Nanobody design against an Actinomycetota enoyl-CoA hydratase

The target is an enoyl-CoA hydratase from Actinomycetota.

Target sequence: MADTSQSLVNLERRDDGVAVLTLENPKVNALSSAVLRQLQAAAESLIETPPGAVVITGGERVFAAGADITEFAGPDEARVIGRLFHDALNAVAAIPRATIAAVAGFALGGGCELALACDFRMATPKTRFGQPEILLGIIPGGGGTQRLARLVGPARAKDMIFTGRQVRADEALAMGLADRVVEAEELHAEALAWAAALASGAVSAQGSAKAAIDQGLDGSLATGLELEQGRFVEVFATDDARIGVAAFLEHGPGHADFTGR

Starting nanobody, numbered sequentially rather than by an antibody scheme: QVQLQESGGGLVQAGGSLRLSCKASGIIFSLTEMTWYRQAPGKERELVALITGNGVTRTVDSVKGRFTISRDNVQNTVYLEMNNLKPEDTAVYYCNANSVAEAEEYWGQGTQVTVSS

Every structure and binding outcome described here is a computational prediction, not a measurement.

Carrying E102Q, the binder forms an interaction with the target that is predicted to be stronger than that of the starting design. Position 102, in CDR3, only grazes target V28 and R61, whether it holds glutamate or uncharged glutamine. Elsewhere, binder T35 gains a hydrogen bond to target R168, but the contacts at the replaced position do not explain the improvement. This variant becomes the parent sequence, the best design so far and the one on which new replacements are made.

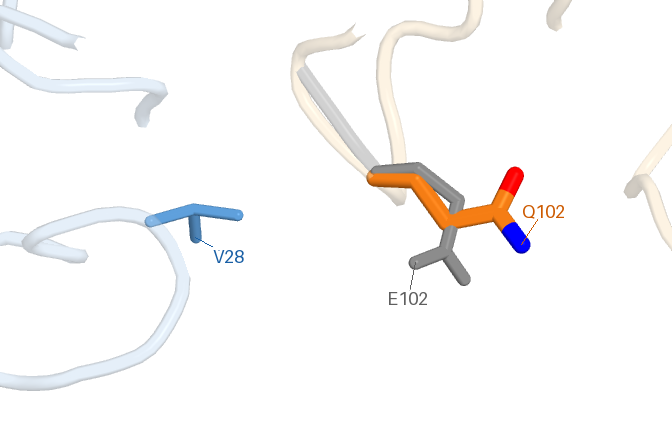
E102Q beside target V28, with the old side chain in gray, the new one in orange and target residues in blue. Dashes in these pictures mark polar contacts in a single prediction; some don't hold up in repeat predictions, and the text doesn't count them.

E33Q appears in the predictions to impair binding to the target. In CDR1, E33 rests against target Q166 and hydrogen bonds to its backbone. Glutamine keeps the hydrogen bond but not the packing, and the bond from binder T35 to target R168 also goes. These losses may outweigh the contact that binder R58 gains with target R165. The parent sequence stays as it is.

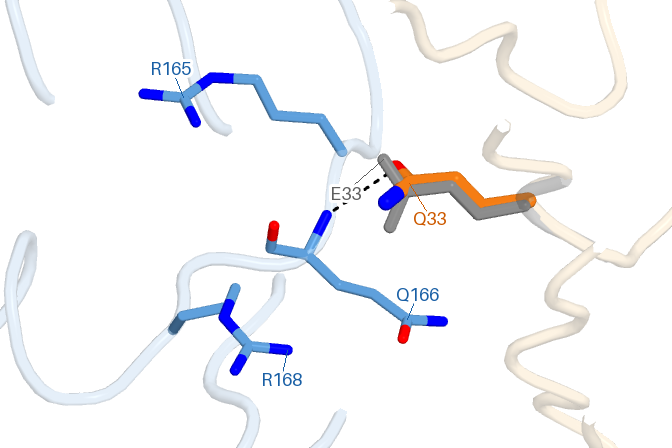
E33Q with target R165, Q166 and R168.

N54D greatly weakens predicted binding. The CDR2 asparagine lies against target L135, whereas with aspartate the binder cannot be placed reliably on the target, so there are no new contacts to read. The two side chains are nearly the same size, which suggests that the cost lies in bringing a negative charge up to a hydrophobic surface. N54 is retained.

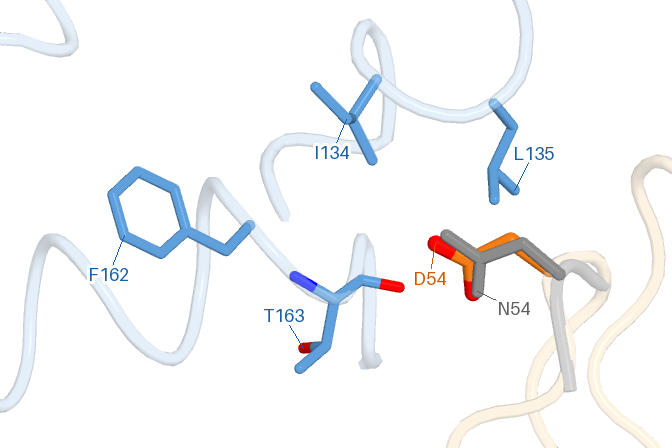
N54D, overlaid on the pose of the parent sequence, with target I134, L135, F162 and T163.

Against the target, E104R makes for a binder of essentially unchanged predicted strength. E104 in CDR3 forms a salt bridge with target R61. Arginine instead packs against R61, bringing two positive charges together, and the hydrogen bonds from binder E33 to target Q166 and from binder T35 to target R168 disappear. Arginines can stack despite their charge, which may compensate in part, but the contacts do not explain why the cost is so small. The replacement is not kept.

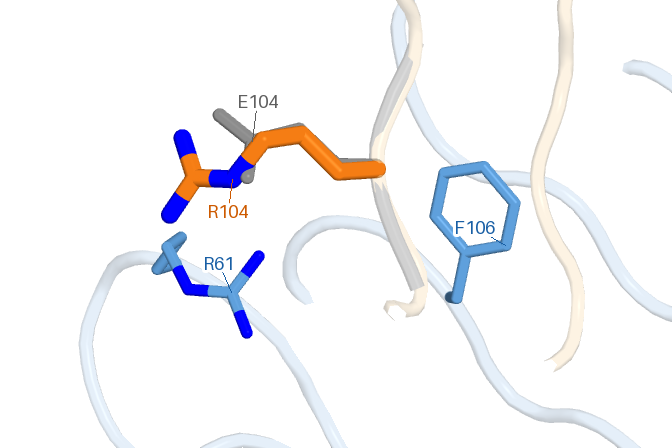
E104R with target R61 and F106.

As long as V56L+V100F is included, the binder is expected to underperform the parent sequence by a wide margin. Both larger side chains keep the partners of the valines they replace: target T163 for position 56 in CDR2, and target L108 and P132 for position 100 in CDR3. The contacts therefore offer no explanation. Extra bulk may fit poorly at either site, but this variant cannot show which, and both replacements are dropped.

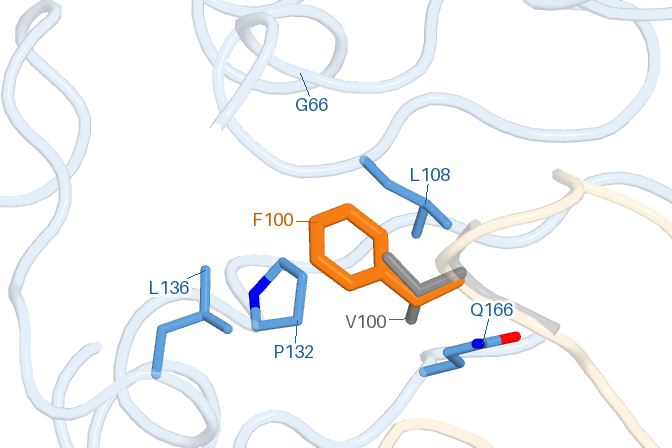
V100F with target G66, L108, P132, L136 and Q166.

Carrying L50G, the binder forms a modelled interaction that is much weaker than that of the parent sequence. L50 in CDR2 only brushes target R168, and glycine makes no lasting contact. Binder E33 no longer packs against target Q166, although binder N98 begins to, and binder T35 loses its hydrogen bond to target R168. The leucine may support neighboring side chains on the binding face, where glycine would leave a gap and a looser backbone. L50 stays.

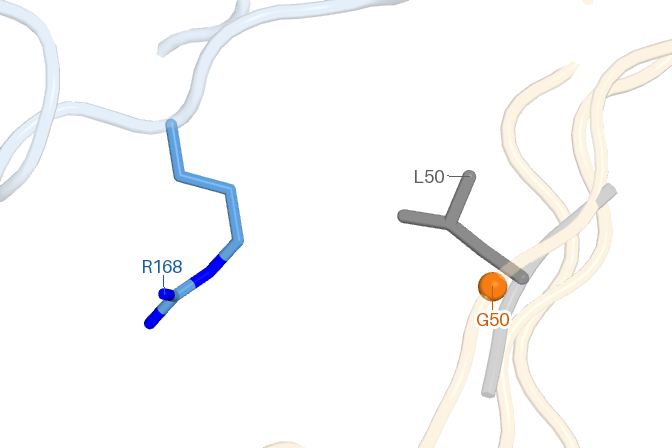
L50G with target R168.

N98F appears to impair predicted binding severely. N98 in CDR3 sits against target F106 and makes a backbone hydrogen bond to target Q166. Phenylalanine reaches target F106 and R128 but lacks that bond, and binder V100 loses its contact with target P132. A plausible reading is that the rigid ring is too large and shifts the loop. The variant is set aside.

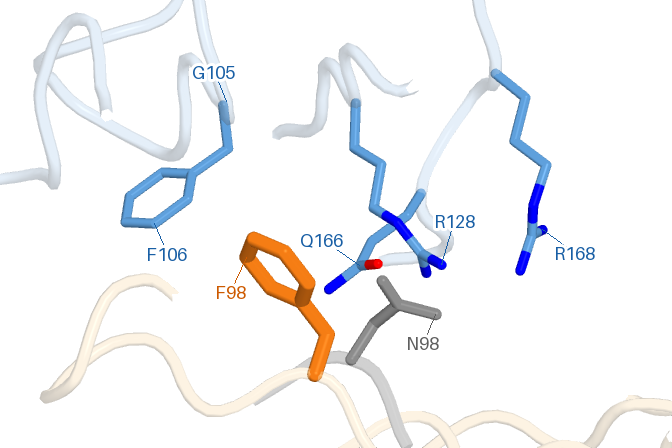
N98F with target G105, F106, R128, Q166 and R168.

N98D weakens computed binding. Aspartate packs against target F106, R128 and Q166 and forms salt bridges with target R128 and R168, yet it too gives up the backbone hydrogen bond that asparagine makes to Q166. The new charge pairs may not repay that loss and the cost of stripping water from a carboxylate. More contacts need not mean a better design, and the parent sequence is unchanged.

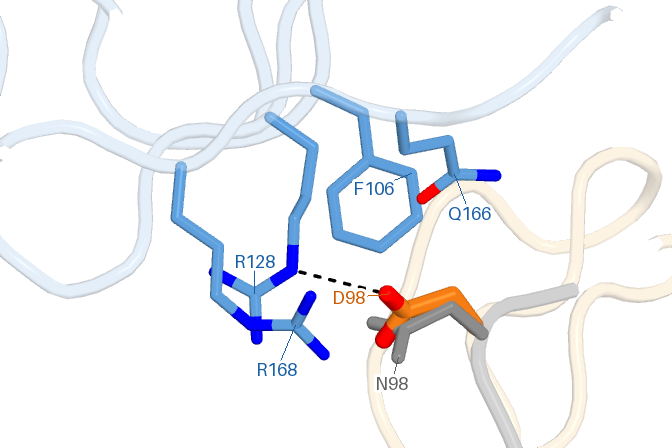
N98D with target F106, R128, Q166 and R168.

Against the target, L31F makes for a binder predicted to be about as good as the parent sequence. Leucine at this CDR1 position touches target L135 and L136, while phenylalanine touches only L136. This hydrophobic patch seems to accept either side chain, perhaps because the broader ring makes up for the lost partner. L31 remains in place.

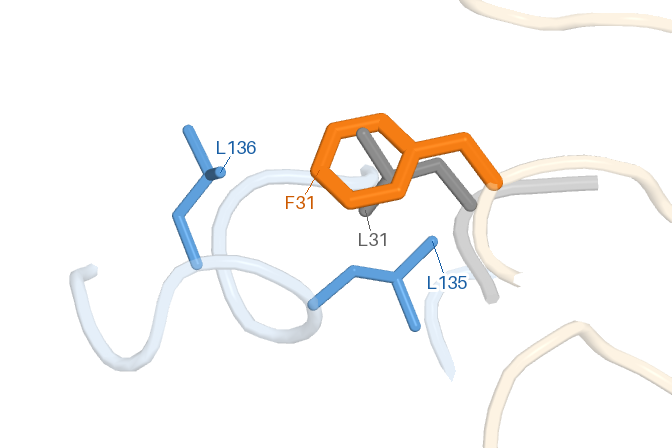
L31F with target L135 and L136.

With T52Y included, the binder is expected to fall far short of the parent sequence. The small CDR2 threonine fits against target R165, and the tyrosine variant has no dependable binding pose. Lack of room for the ring is a likely cause, although there are no new contacts to confirm it. T52 is kept.

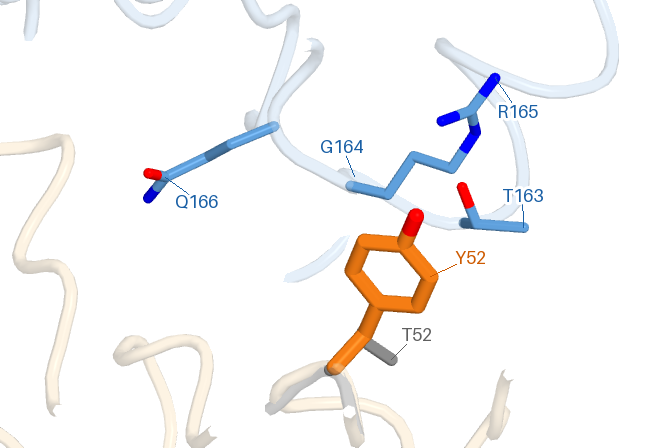
T52Y, overlaid on the pose of the parent sequence, with target T163, G164, R165 and Q166.

Carrying E33Q+A101E, the binder forms a predicted interaction that is stronger than that of the parent sequence. Here Q33 preserves both the packing against target Q166 and the hydrogen bond to its backbone. Position 101 in CDR3 only skims target V28, before and after. Binder N98 gains packing and a further hydrogen bond with target Q166, while binder T35 loses its bond to target R168. Since E33Q alone is unfavorable in the same parent sequence, A101E makes the difference, either independently or together with Q33, though its own slight contact does not show how. The double variant becomes the parent sequence.

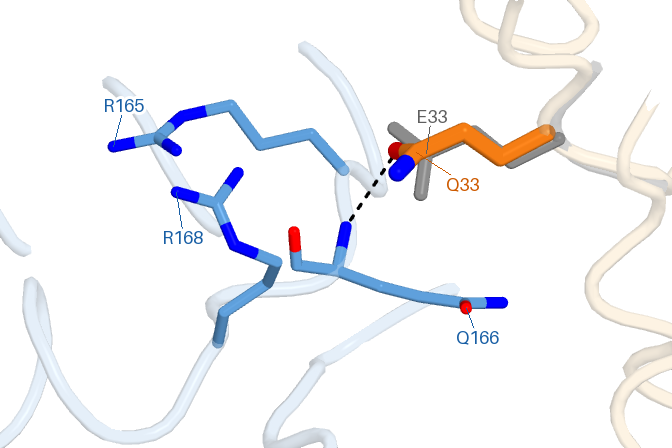
E33Q, as part of E33Q+A101E, with target R165, Q166 and R168.

F29S+N54D appears to impair modelled binding greatly. In the parent sequence, F29 in CDR1 has no persistent target contact and binder N54 lies against target L135. The variant cannot be positioned with any certainty. N54D has the same effect alone in the earlier parent sequence, so it may be sufficient here, and nothing can be concluded about F29S. Neither is carried forward.

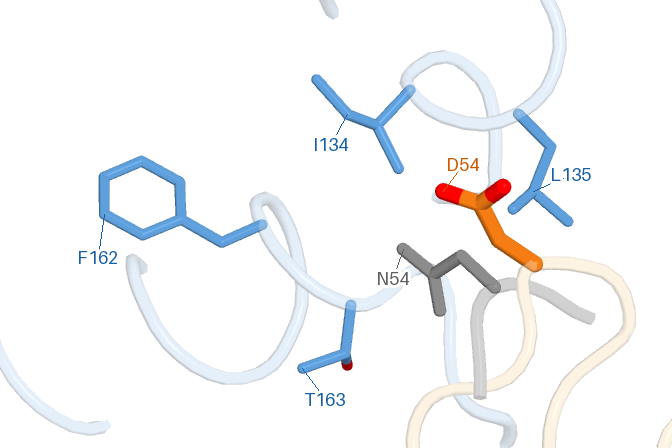
N54D, as part of F29S+N54D, with target I134, L135, F162 and T163.

S99I sharply weakens predicted binding. The CDR3 serine makes only glancing contact with target F106, yet with isoleucine no trustworthy pose emerges. So light a contact does not account for the result. A bulky, branched side chain may disturb the loop shape that presents binder residues 98 and 100. S99 stays.

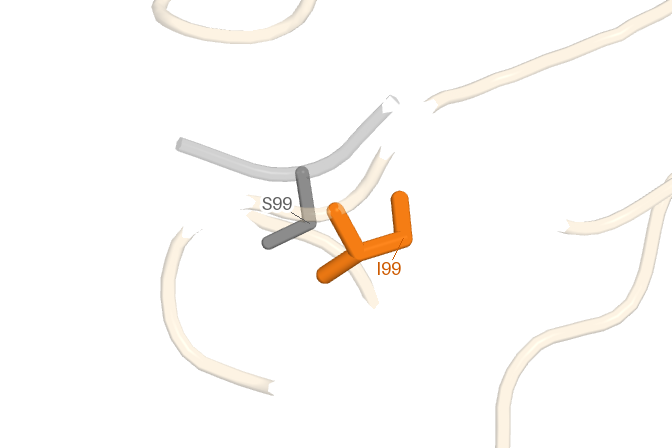
S99I, with no target residue near enough to be drawn.

Against the target, V56N makes for a binder with little change in predicted affinity. Asparagine leans on target T163 just as valine does, and binder R58 gains a salt bridge with target D159 without any clear net benefit. Position 56 thus seems not to require a hydrophobic side chain. The parent sequence keeps its valine.

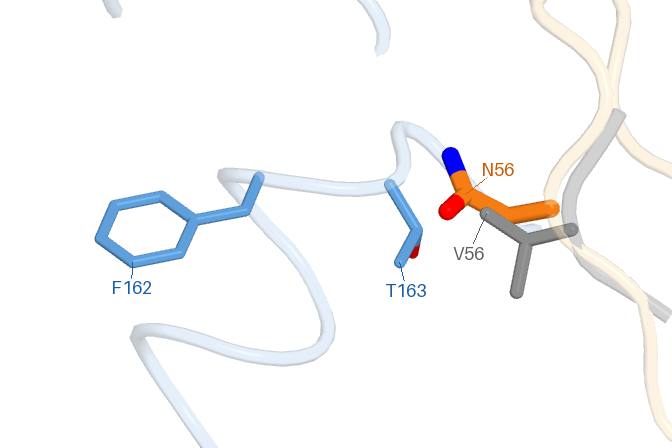
V56N with target F162 and T163.

As long as V100M is included, the binder is expected to track the parent sequence closely. Methionine retains valine's contacts with target L108 and P132, while binder L31 loses its packing against target L135. A flexible hydrophobic chain evidently fits here in the model. It may adapt more easily than the ring in V56L+V100F, though the second replacement in that variant clouds the comparison. V100M is not adopted.

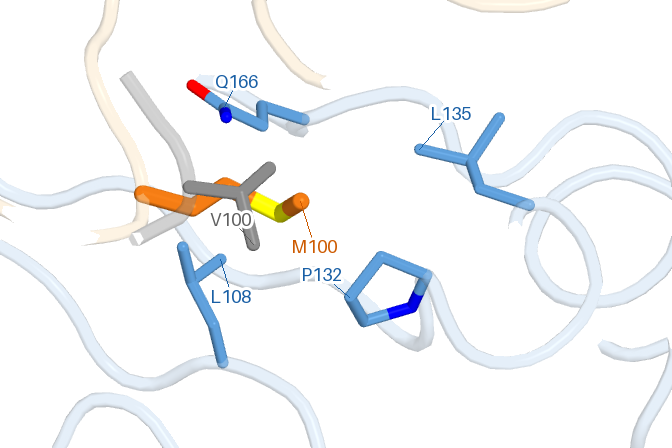
V100M with target L108, P132, L135 and Q166.

Carrying N98L, the binder forms a computed interaction that is stronger than that of the parent sequence. Leucine gives up asparagine's additional hydrogen bond to target Q166 but keeps the backbone one, and its packing extends from target F106 and Q166 to R128. Binder N54 also gains a hydrogen bond to the backbone of target F162. Leucine may add nonpolar contact without the bulk of phenylalanine or the charge of aspartate, both of which lose the backbone bond, albeit in an earlier parent sequence. N98L is kept.

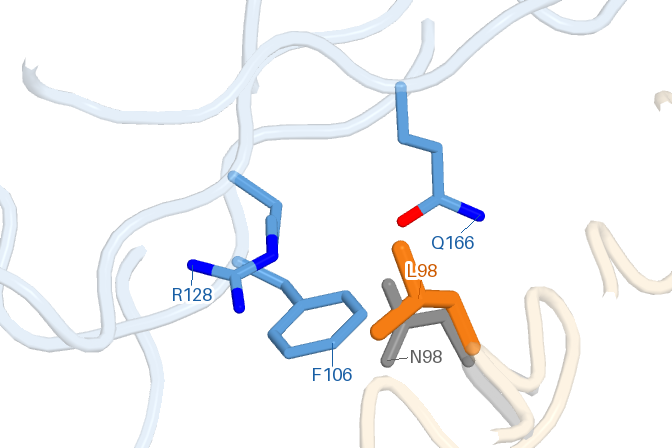
N98L with target F106, R128 and Q166.

The best design overall is E33Q+N98L+A101E+E102Q. It is predicted to bind far better than the starting nanobody, and its interface is modelled with confidence.

Final sequence: QVQLQESGGGLVQAGGSLRLSCKASGIIFSLTQMTWYRQAPGKERELVALITGNGVTRTVDSVKGRFTISRDNVQNTVYLEMNNLKPEDTAVYYCNALSVEQAEEYWGQGTQVTVSS

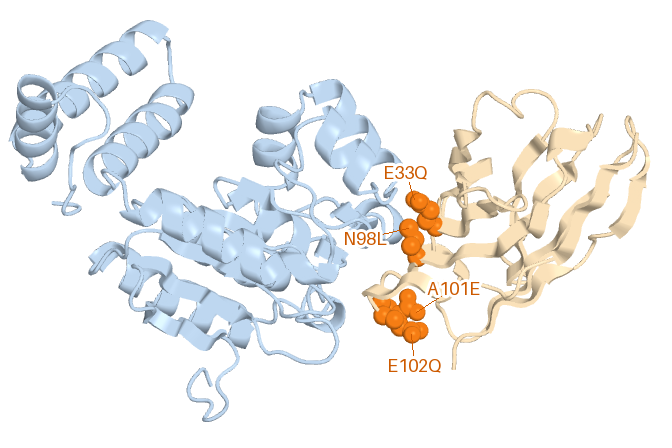
The whole final complex, with the target in pale blue, the binder in pale orange and the side chains that differ from the start as orange spheres.

Against this target, the predictions favor a CDR3 that combines moderately sized hydrophobic side chains with acidic ones. Leucine is the preferred residue among those tried at binder position 98, where it meets target F106, R128 and Q166 while preserving the backbone hydrogen bond. Valine or methionine suits position 100, against target P132. Binder A103 fits against target V28 and F106 and makes a backbone hydrogen bond to R61. Binder E104 and E105 pair with target R61 and R128 respectively, although the charge at 104 seems dispensable and positions 103 and 105 are untested. At the fringe of the interface, binder Q102 is favored, as is E101 together with Q33.

In the other loops, the predictions favor a hydrophobic residue at binder position 31, by target L135 and L136, and a side chain at 33 that can hydrogen bond to the backbone of target Q166. Compact, uncharged residues suit binder positions 52, 54 and 56, which meet target R165, L135 and T163 respectively. Binder R58, also untested, lies along target R165 and forms a salt bridge with E171 in the final design.

The predictions disfavor aspartate at binder positions 54 and 98, aromatic rings at 52 and 98, E33Q on its own, and enlarging 56 and 100 together. They also favor keeping L50 and S99, which hardly contact the target but may hold the binding surface in shape.